# Mutating a nanobody against a CID domain-containing protein

Target, a CID domain-containing protein from Bilateria: MEAVNAFNQELFSLMEMKPPISRAKMILITKAAIKAIKLYKHVVQIVEKFIKKCKPEYKIPGLYVIDSIVRQSRHQFGTDKDVFGPRFCKNITATFQYLYLCPSEDKV

Starting nanobody: EVQLVESGGGLVQPGGSLRLSCTASGMIDNIFAMGWYRQAPGNQRELAATIFSADLIGYADSVKGRFTISRDKNTVYLQMNSLKPEDTAVYYCHLLLRGEGFRVPEYWGQGTQVTVSS

Predicted complex (target, then binder):
């Protein structure tokens, strides 16, 4: 549970920063997620909550967190052992729907 | 600048099939996600299907089992089978690129009309 709390703190600290979010910060968030792998369902739930609740400018950065966690998990454990990718897919449609409100060059 | 070129829309009868394609122009090697949103008149734009993080796929419940998304390099396809009048919408190609420092360029196609009518 302490690893999950550390991950939550690291992730939500993104809202204290202006995008674009640094590569170093993304590495810290990703390492914290992997450190909490025994509770990966809680990690995924925290990311989904962050994306739902965050301001529009953080929606895409939040999706980037998903990408970073999945890629690191696959690199470290192998695609067939990655628990994060399959778990993120369960609610991914709703998660991507939140992008509808994201700022972009097209402003759609 | 990235441009999205969509094709494959049209008019079909219920039960018919269409295949949409969308190609991202330029030398793009940092694609995070490509997919399709759709918008019927009077409705919000909604996700139909997306492929992200190389090979992870999400479908809206309303299209699951009937639509198949696939990607080959910079081109995304949407195979739409067993089409229903409720699938009538403008379908927009959607592209998210990976960006340094989480600036991820988001791009939309101009849209292609799909009409399912008896």
């Amino acid at each position: 549970m302490e690893a999950v709390n550390a991950f939550n703190q690291e992730l939500f600290s993104l809202m204290e920063m202006k995008p674009p979010i640094s590569r170093a910060k993304m590495i810290l968030i990703t390492k914290a997620a992997i450190k909490a792998i025994k509770l990966y369902k809680h990690v995924v739930q925290i990311v989904e909550k962050f994306i739902k609740k965050c301001k529009p400018e953080y929606k895409i950065p939040g999706l980037y967190v998903i990408d970073s966690i999945v890629r690191q998990s696959r690199h470290q454990f192998g695609t067939d052992k990655d628990v994060f990718g399959p778990r993120f897919c369960k609610n991914i449609t709703a998660t991507f729907q939140y992008l509808y409100l994201c700022p972009s060059e097209d402003k759609v | 600048e990235v441009q999205l070129v969509e094709s494959g829309g049209g008019l079909v009868q219920p039960g018919g099939s269409l295949r949409l394609s969308c190609t991202a122009s330029g030398m793009i090697d940092n694609i995070f996600a490509m997919g399709w949103y759709r918008q019927a008149p009077g409705n919000q734009r909604e996700l139909a299907a997306t492929i992200f993080s190389a090979d992870l796929i999400g479908y809206a419940d309303s299209v699951k089992g009937r639509f198949t998304i696939s990607r080959d390099k910079n081109t995304v396809y949407l195979q739409m089978n067993s089409l229903k009048p409720e699938d009538t919408a403008v379908y927009y190609c959607h592209l998210l690129l990976r960006g340094e420092g989480f600036r991820v360029p988001e791009y939309w196609g101009q849209g292609t009309q799909v009409t399912v009518s008896s």

The site was mostly helical. Target Ile60, Leu63, Tyr64, Val70, Cys89, Ile92 and Phe96 offered hydrophobic surface, Asp67, Arg71 and Arg74 supplied charge, and loops contributed Pro20 to Ser22 and Tyr100. The nanobody approached with its three binding loops (CDR1 to CDR3) and part of its framework.

Every structure and binding outcome described here was computed, and none was measured. Numbering is sequential along each chain and follows no antibody scheme. Mutations were always in the binder, and each trial started from the incumbent, the best design so far.

Trial 1. Phenylalanine 32 was changed to leucine, phenylalanine 52 to methionine and phenylalanine 102 to tyrosine. Phe32 (CDR1) had packed against target Leu63, Asp67 and Phe96, and Phe52 (CDR2) against Cys89, Ile92 and Phe96, while Phe102 (CDR3) only grazed Pro20. Modelled in complex, the variant was seemingly a stronger binder, and it became the incumbent. Leu32 kept target Asp67, Met52 kept Ile92 and Phe96, and Tyr102 reached Arg23, Met26 and Tyr64. That new patch may have outweighed the loss of framework hydrogen bonds to target Phe96 and Gln97, though no mutation was tested alone.

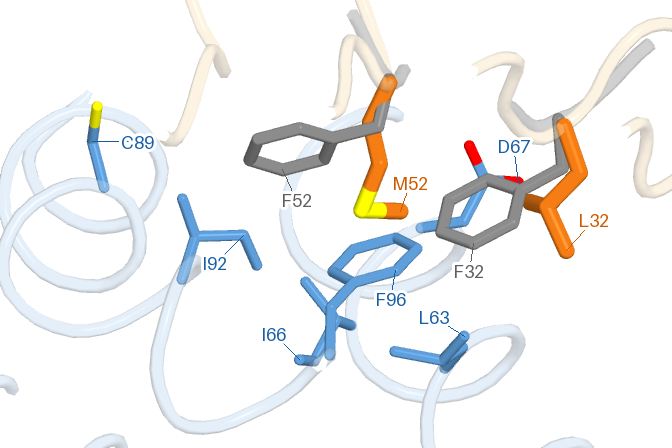
Phenylalanine 52 to methionine and phenylalanine 32 to leucine near target Leu63, Asp67, Ile92 and Phe96, with old side chains gray, new ones orange and target residues blue. These views use one predicted model apiece and draw its polar contacts as dashes; the text goes by what most predictions agree on, which may be fewer bonds.

Trial 2. In CDR3, glycine 99 became methionine and arginine 103 became isoleucine. Gly99 had brushed target Tyr64, and Arg103 had rested on Pro20. The variant behaved in the prediction as a compromised binder and was discarded. Both contacts persisted, so they did not explain the decline.

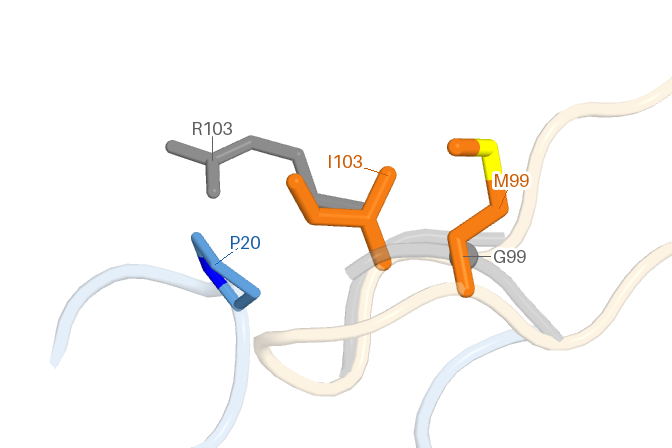
Arginine 103 to isoleucine and glycine 99 to methionine, with target Pro20.

Trial 3. Alanine 33 became valine, tyrosine 102 phenylalanine and glutamate 106 tryptophan. Ala33 had touched target Phe96, Tyr102 had lain against Arg23, Met26 and Tyr64, and Glu106 had hydrogen-bonded to Tyr100. Once these were introduced, the modelled interaction weakened, and the incumbent stood. Val33 kept its contact, and Phe102 added target Ile21 and Ser22. Trp106 turned to Ile60 and Leu99, and both it and binder His94 lacked the former hydrogen bonds to target Tyr100, a plausible cost.

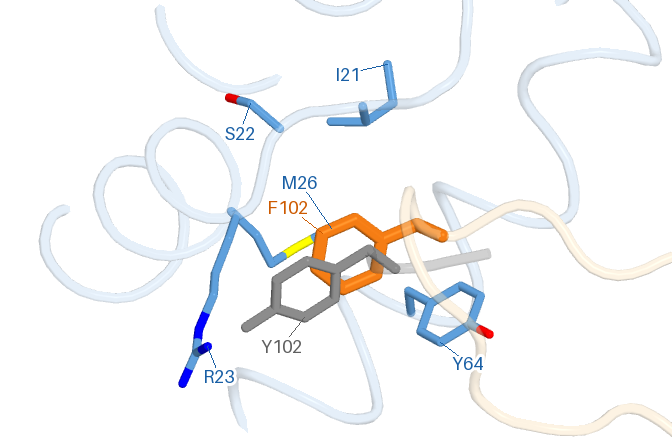
Tyrosine 102 to phenylalanine among target Ile21, Ser22, Arg23, Met26 and Tyr64.

Trial 4. Asparagine 30 became aspartate and valine 104 became alanine. Asn30, in CDR1, had no lasting contact, whereas Val104, in CDR3, packed against target Ile60 and Tyr64. Predicted affinity rose, and this variant became the incumbent. Asp30 stayed clear, and Ala104 touched only Ile60. In CDR2, Ser53 gained a hydrogen bond to target Asp67 and Ala54 met Val70, although Asp55 lost its salt bridge to Arg74. The smaller residue at 104 may have let the binder settle, but an effect of Asp30 could not be excluded.

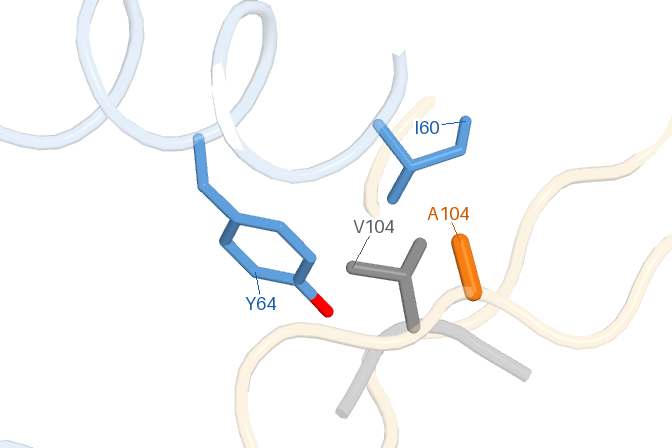
Valine 104 to alanine beside target Ile60 and Tyr64.

Trial 5. Alanine 33, against target Phe96, became serine, and glutamate 100, which had no regular partner, became proline. The modelled variant was seemingly no different as a binder and was not kept. Ser33 still touched Phe96 and Pro100 remained free, suggesting that a small residue sufficed at 33 and that the glutamate contributed little.

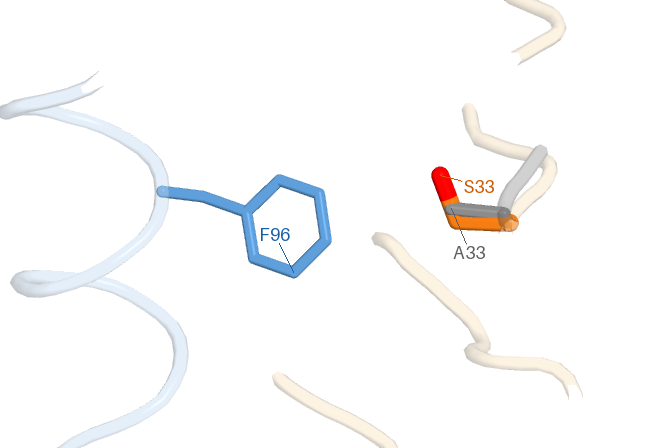
Alanine 33 to serine beside target Phe96.

Trial 6. Alanine 54 became glycine, glutamate 100 proline and proline 105 serine. Only Ala54 had engaged the target, touching Val70 and hydrogen-bonding through its backbone to Arg74. The variant was predicted to be about equivalent to the incumbent, which stayed. None of the new residues made steady contact, but binder Asp55 regained its salt bridge to target Arg74, perhaps in compensation.

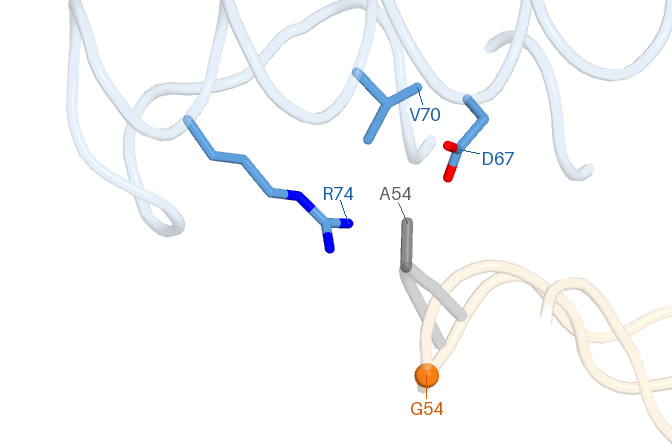
Alanine 54 to glycine near target Asp67, Val70 and Arg74.

Trial 7. Alanine 54 to glycine was paired with arginine 103 to glycine. Ala54 had met target Val70 and Arg74, and the backbone of Arg103 now hydrogen-bonded to Tyr64. The computed interaction weakened greatly, and the pair was rejected. Gly54 lost its contacts, and Gly103 merely skimmed Tyr64. Since Gly54 had been tolerated in trial 6, Gly103 was the likelier cause, possibly because glycine loosened the loop.

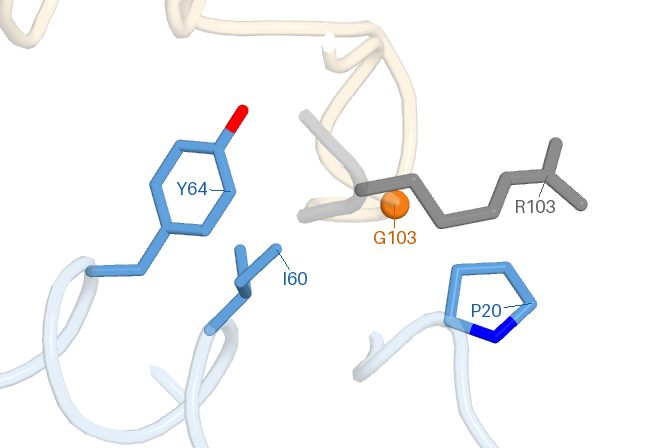
Arginine 103 to glycine near target Pro20, Ile60 and Tyr64.

Trial 8. Glycine 58 became leucine, tyrosine 102 asparagine and alanine 104 threonine. Gly58 (CDR2) had lightly touched target Ile92 and Thr93, Tyr102 had covered Ile21 to Arg23, Met26 and Tyr64, and Ala104 had met Ile60. Predicted affinity fell steeply, and the incumbent remained. No reliable binding arrangement emerged, so new contacts could not be assigned. Losing the aromatic ring or crowding either small position could have been responsible.

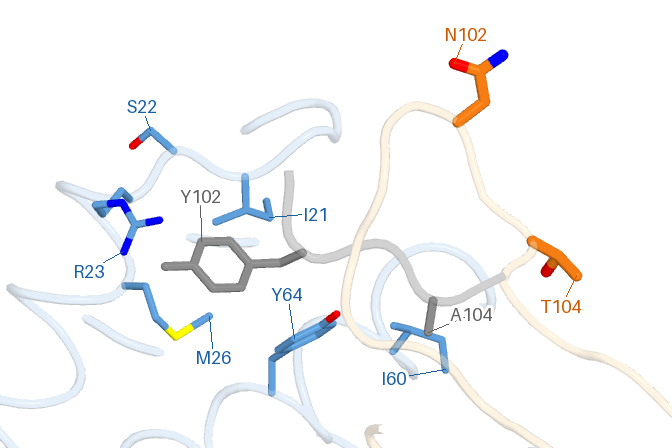
Tyrosine 102 to asparagine and alanine 104 to threonine, superimposed on the incumbent's pose near target Arg23, Met26, Ile60 and Tyr64.

Trial 9. In CDR3, leucine 97 became methionine and arginine 103 became lysine. Leu97 had grazed target Tyr64, to which the Arg103 backbone was hydrogen-bonded. In the model this variant seemed neither stronger nor weaker, and it was not adopted. Both contacts survived, probably because each replacement preserved the character of the original, one hydrophobic and the other long and positive.

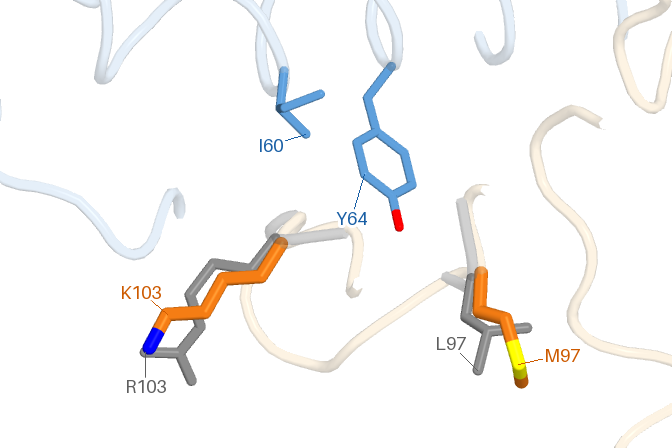
Arginine 103 to lysine and leucine 97 to methionine near target Ile60 and Tyr64.

Trial 10. Glycine 99 became aspartate and tyrosine 102 became tryptophan. The Gly99 backbone had hydrogen-bonded to target Tyr64, and Tyr102 had spanned the patch from Ile21 to Met26 and Tyr64. The variant behaved computationally as a severely compromised binder and was dropped. Asp99 kept the hydrogen bond, but Trp102 retained only Ile21. The larger ring apparently fitted poorly, although the added charge may also have mattered.

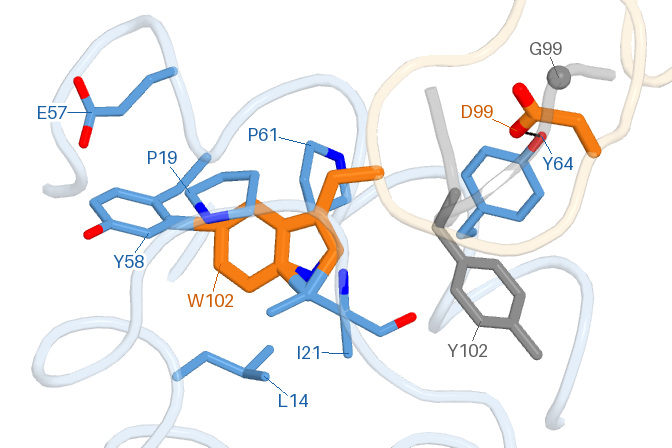
Tyrosine 102 to tryptophan and glycine 99 to aspartate near target Pro19, Ile21, Pro61 and Tyr64.

Trial 11. Glycine 101 became alanine and glutamate 106 became arginine. Gly101 had formed a backbone-to-backbone hydrogen bond with target Ile21, and Glu106 had packed against and hydrogen-bonded to target Tyr100. With these in place the predicted interaction weakened, leaving the incumbent unchanged. Ala101 touched target Pro20 instead, and Arg106 formed a salt bridge with target Asp106. The new partners apparently did not repay the lost hydrogen bonds, which included that of binder Ser53 to target Asp67.

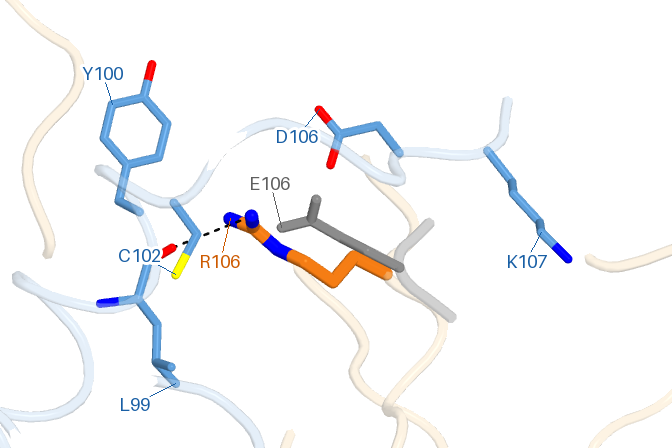
Glutamate 106 to arginine near target Tyr100, Asp106 and Lys107.

Trial 12. Leucine 56 became tyrosine and tyrosine 102 became proline. Leu56 (CDR2) had sat on target Gly85 and Cys89, and Tyr102 on the patch around Arg23. Computed affinity fell sharply, and neither mutation was kept. The binder shifted, with Tyr56 adding target Val70 and a hydrogen bond to Arg74, while Pro102 held nothing. The vacated aromatic patch probably cost more than Tyr56 could supply, though the bulkier Tyr56 may itself have displaced the binder.

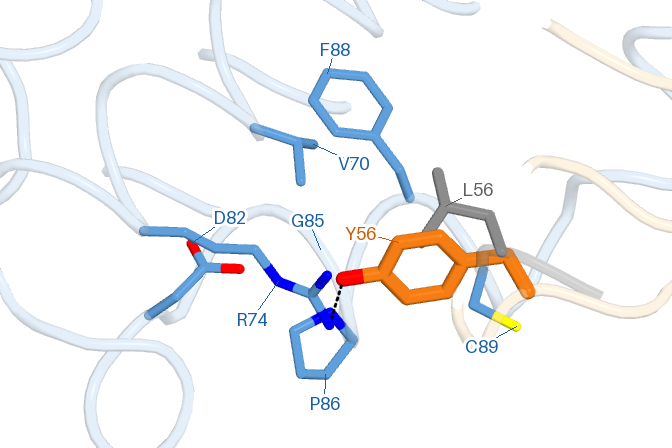
Leucine 56 to tyrosine among target Val70, Arg74, Gly85 and Cys89.

Trial 13. Glycine 58 became glutamine and arginine 98 became valine. Gly58 had skirted target Ile92 and Thr93. Arg98 (CDR3) had packed on target Tyr64 and formed a salt bridge with Asp67, despite lying near the like-charged Arg71. The modelled variant was seemingly a far weaker binder and was set aside. It had no dependable pose. Valine could not form the salt bridge, but a side chain at 58 was also suspect, as in trial 8.

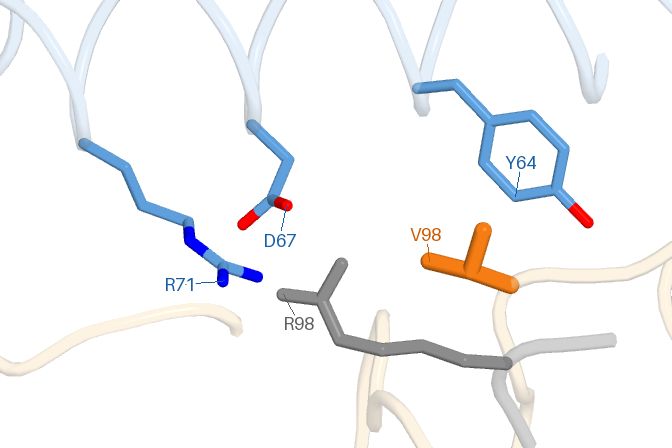
Arginine 98 to valine near target Tyr64, Asp67 and Arg71.

Trial 14. Isoleucine 57 became leucine and glycine 58 became asparagine. Both had made only glancing contacts, Ile57 with target Cys89 and Ile92, and Gly58 with Ile92 and Thr93. The variant was predicted to be a poorer binder, and the incumbent stood. Leu57 brushed only Cys89. Asn58 packed against Ile92 and Thr93, while binder Met52 lost Ile92. Every replacement of Gly58 had accompanied a decline, suggesting little room there.

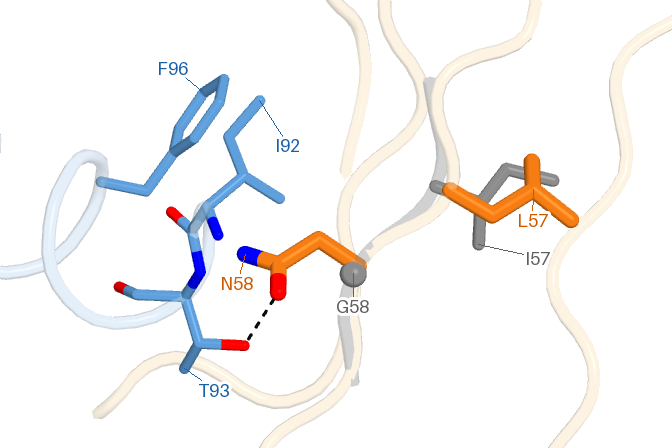
Glycine 58 to asparagine and isoleucine 57 to leucine near target Ile92, Thr93 and Phe96.

Trial 15. Tyrosine 102 became proline, arginine 103 glycine and glutamate 106 serine. These had held, respectively, the target's Arg23 patch, Tyr64 and Tyr100. The modelled interaction weakened drastically, and the variant was rejected. Pro102 just reached target Pro20, the other two had no stable contact, and binder Gly101 lost its hydrogen bond to target Ile21. Much of CDR3 had let go, which probably explained the decline.

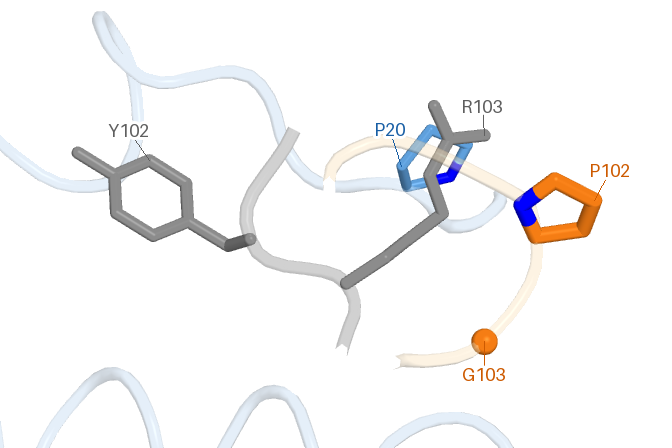
Tyrosine 102 to proline and arginine 103 to glycine near target Pro20, with the incumbent superimposed on the variant's pose.

Trial 16. Leucine 32 became tryptophan and arginine 103 became valine. Leu32 had packed against target Leu63, Tyr64 and Asp67, and the Arg103 backbone had bonded to Tyr64. Predicted affinity dropped a long way, so the incumbent was retained. Both new residues kept those contacts, but binder Met52, Ser53 and Ala54 lost target Leu63, Asp67 and Val70, respectively. Tryptophan may have pushed CDR2 away, and branched valine may have suited 103 poorly, as isoleucine perhaps had.

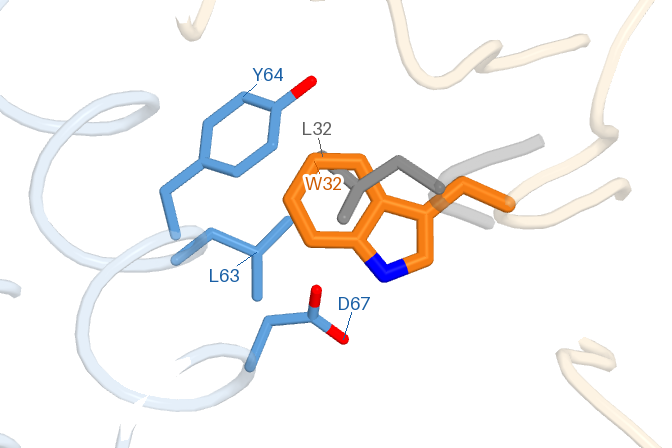
Leucine 32 to tryptophan against target Leu63, Tyr64 and Asp67.

Trial 17. Leucine 56 became alanine and alanine 104 became threonine. Leu56 had covered target Gly85 and Cys89, and Ala104 had touched Ile60. The modelled variant appeared to be a much weaker binder and was not kept. Ala56 scarcely reached Cys89. Thr104 still met Ile60, but binder Leu32 and Gly99 lost their contacts with target Tyr64. Lost hydrophobic packing at 56 and crowding at 104 were both plausible causes.

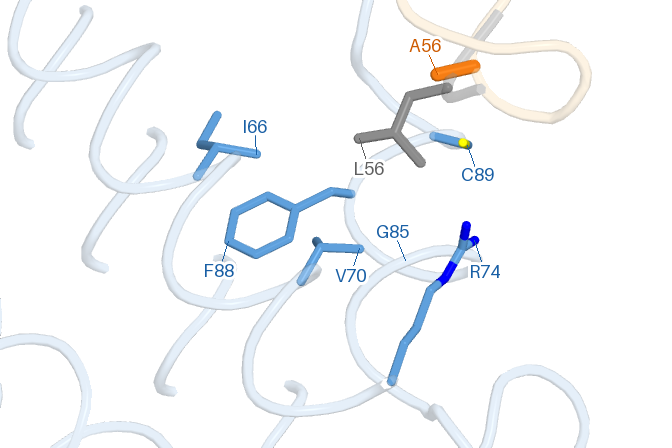
Leucine 56 to alanine near target Val70, Gly85, Phe88 and Cys89.

The best design was that of trial 4, which differed from the start by Asp30, Leu32, Met52, Tyr102 and Ala104. It was predicted to bind far better than the starting nanobody, with a confidently modelled interface.

Final design: EVQLVESGGGLVQPGGSLRLSCTASGMIDDILAMGWYRQAPGNQRELAATIMSADLIGYADSVKGRFTISRDKNTVYLQMNSLKPEDTAVYYCHLLLRGEGYRAPEYWGQGTQVTVSS

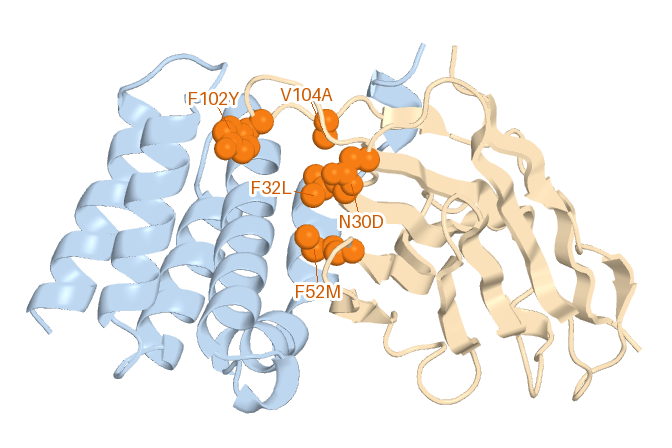
The final complex, with the target pale blue, the binder pale orange and side chains that differ from the start as orange spheres.

Because mutations came in groups, preferences at single positions remain inferences. In CDR3, the predictions favored tyrosine at 102 against target Ile21 to Arg23, Met26 and Tyr64, with glycines at 99 and 101 bonding through their backbones to Tyr64 and Ile21. They also favored Arg98 opposite target Asp67, arginine or lysine at 103, alanine at 104 against Ile60, and Glu106 bonded to target Tyr100.

Along the target's helices, they favored medium-sized hydrophobic side chains: Leu32 on Leu63 and Tyr64, Met52 on Leu63, Ile92 and Phe96, and Leu56 on Gly85 and Cys89. Binder Ser53 supplied a hydrogen bond to target Asp67, and position 33 suited a small residue against Phe96. Binder positions 54, 97, 100 and 105 tolerated the changes tried.

The predictions argued against any side chain tried at 58, tryptophan at 32 or 102, nonaromatic residues at 102, glycine or branched residues at 103, and threonine at 104. New contacts were generally a poor trade when existing hydrogen bonds or aromatic packing were lost with them.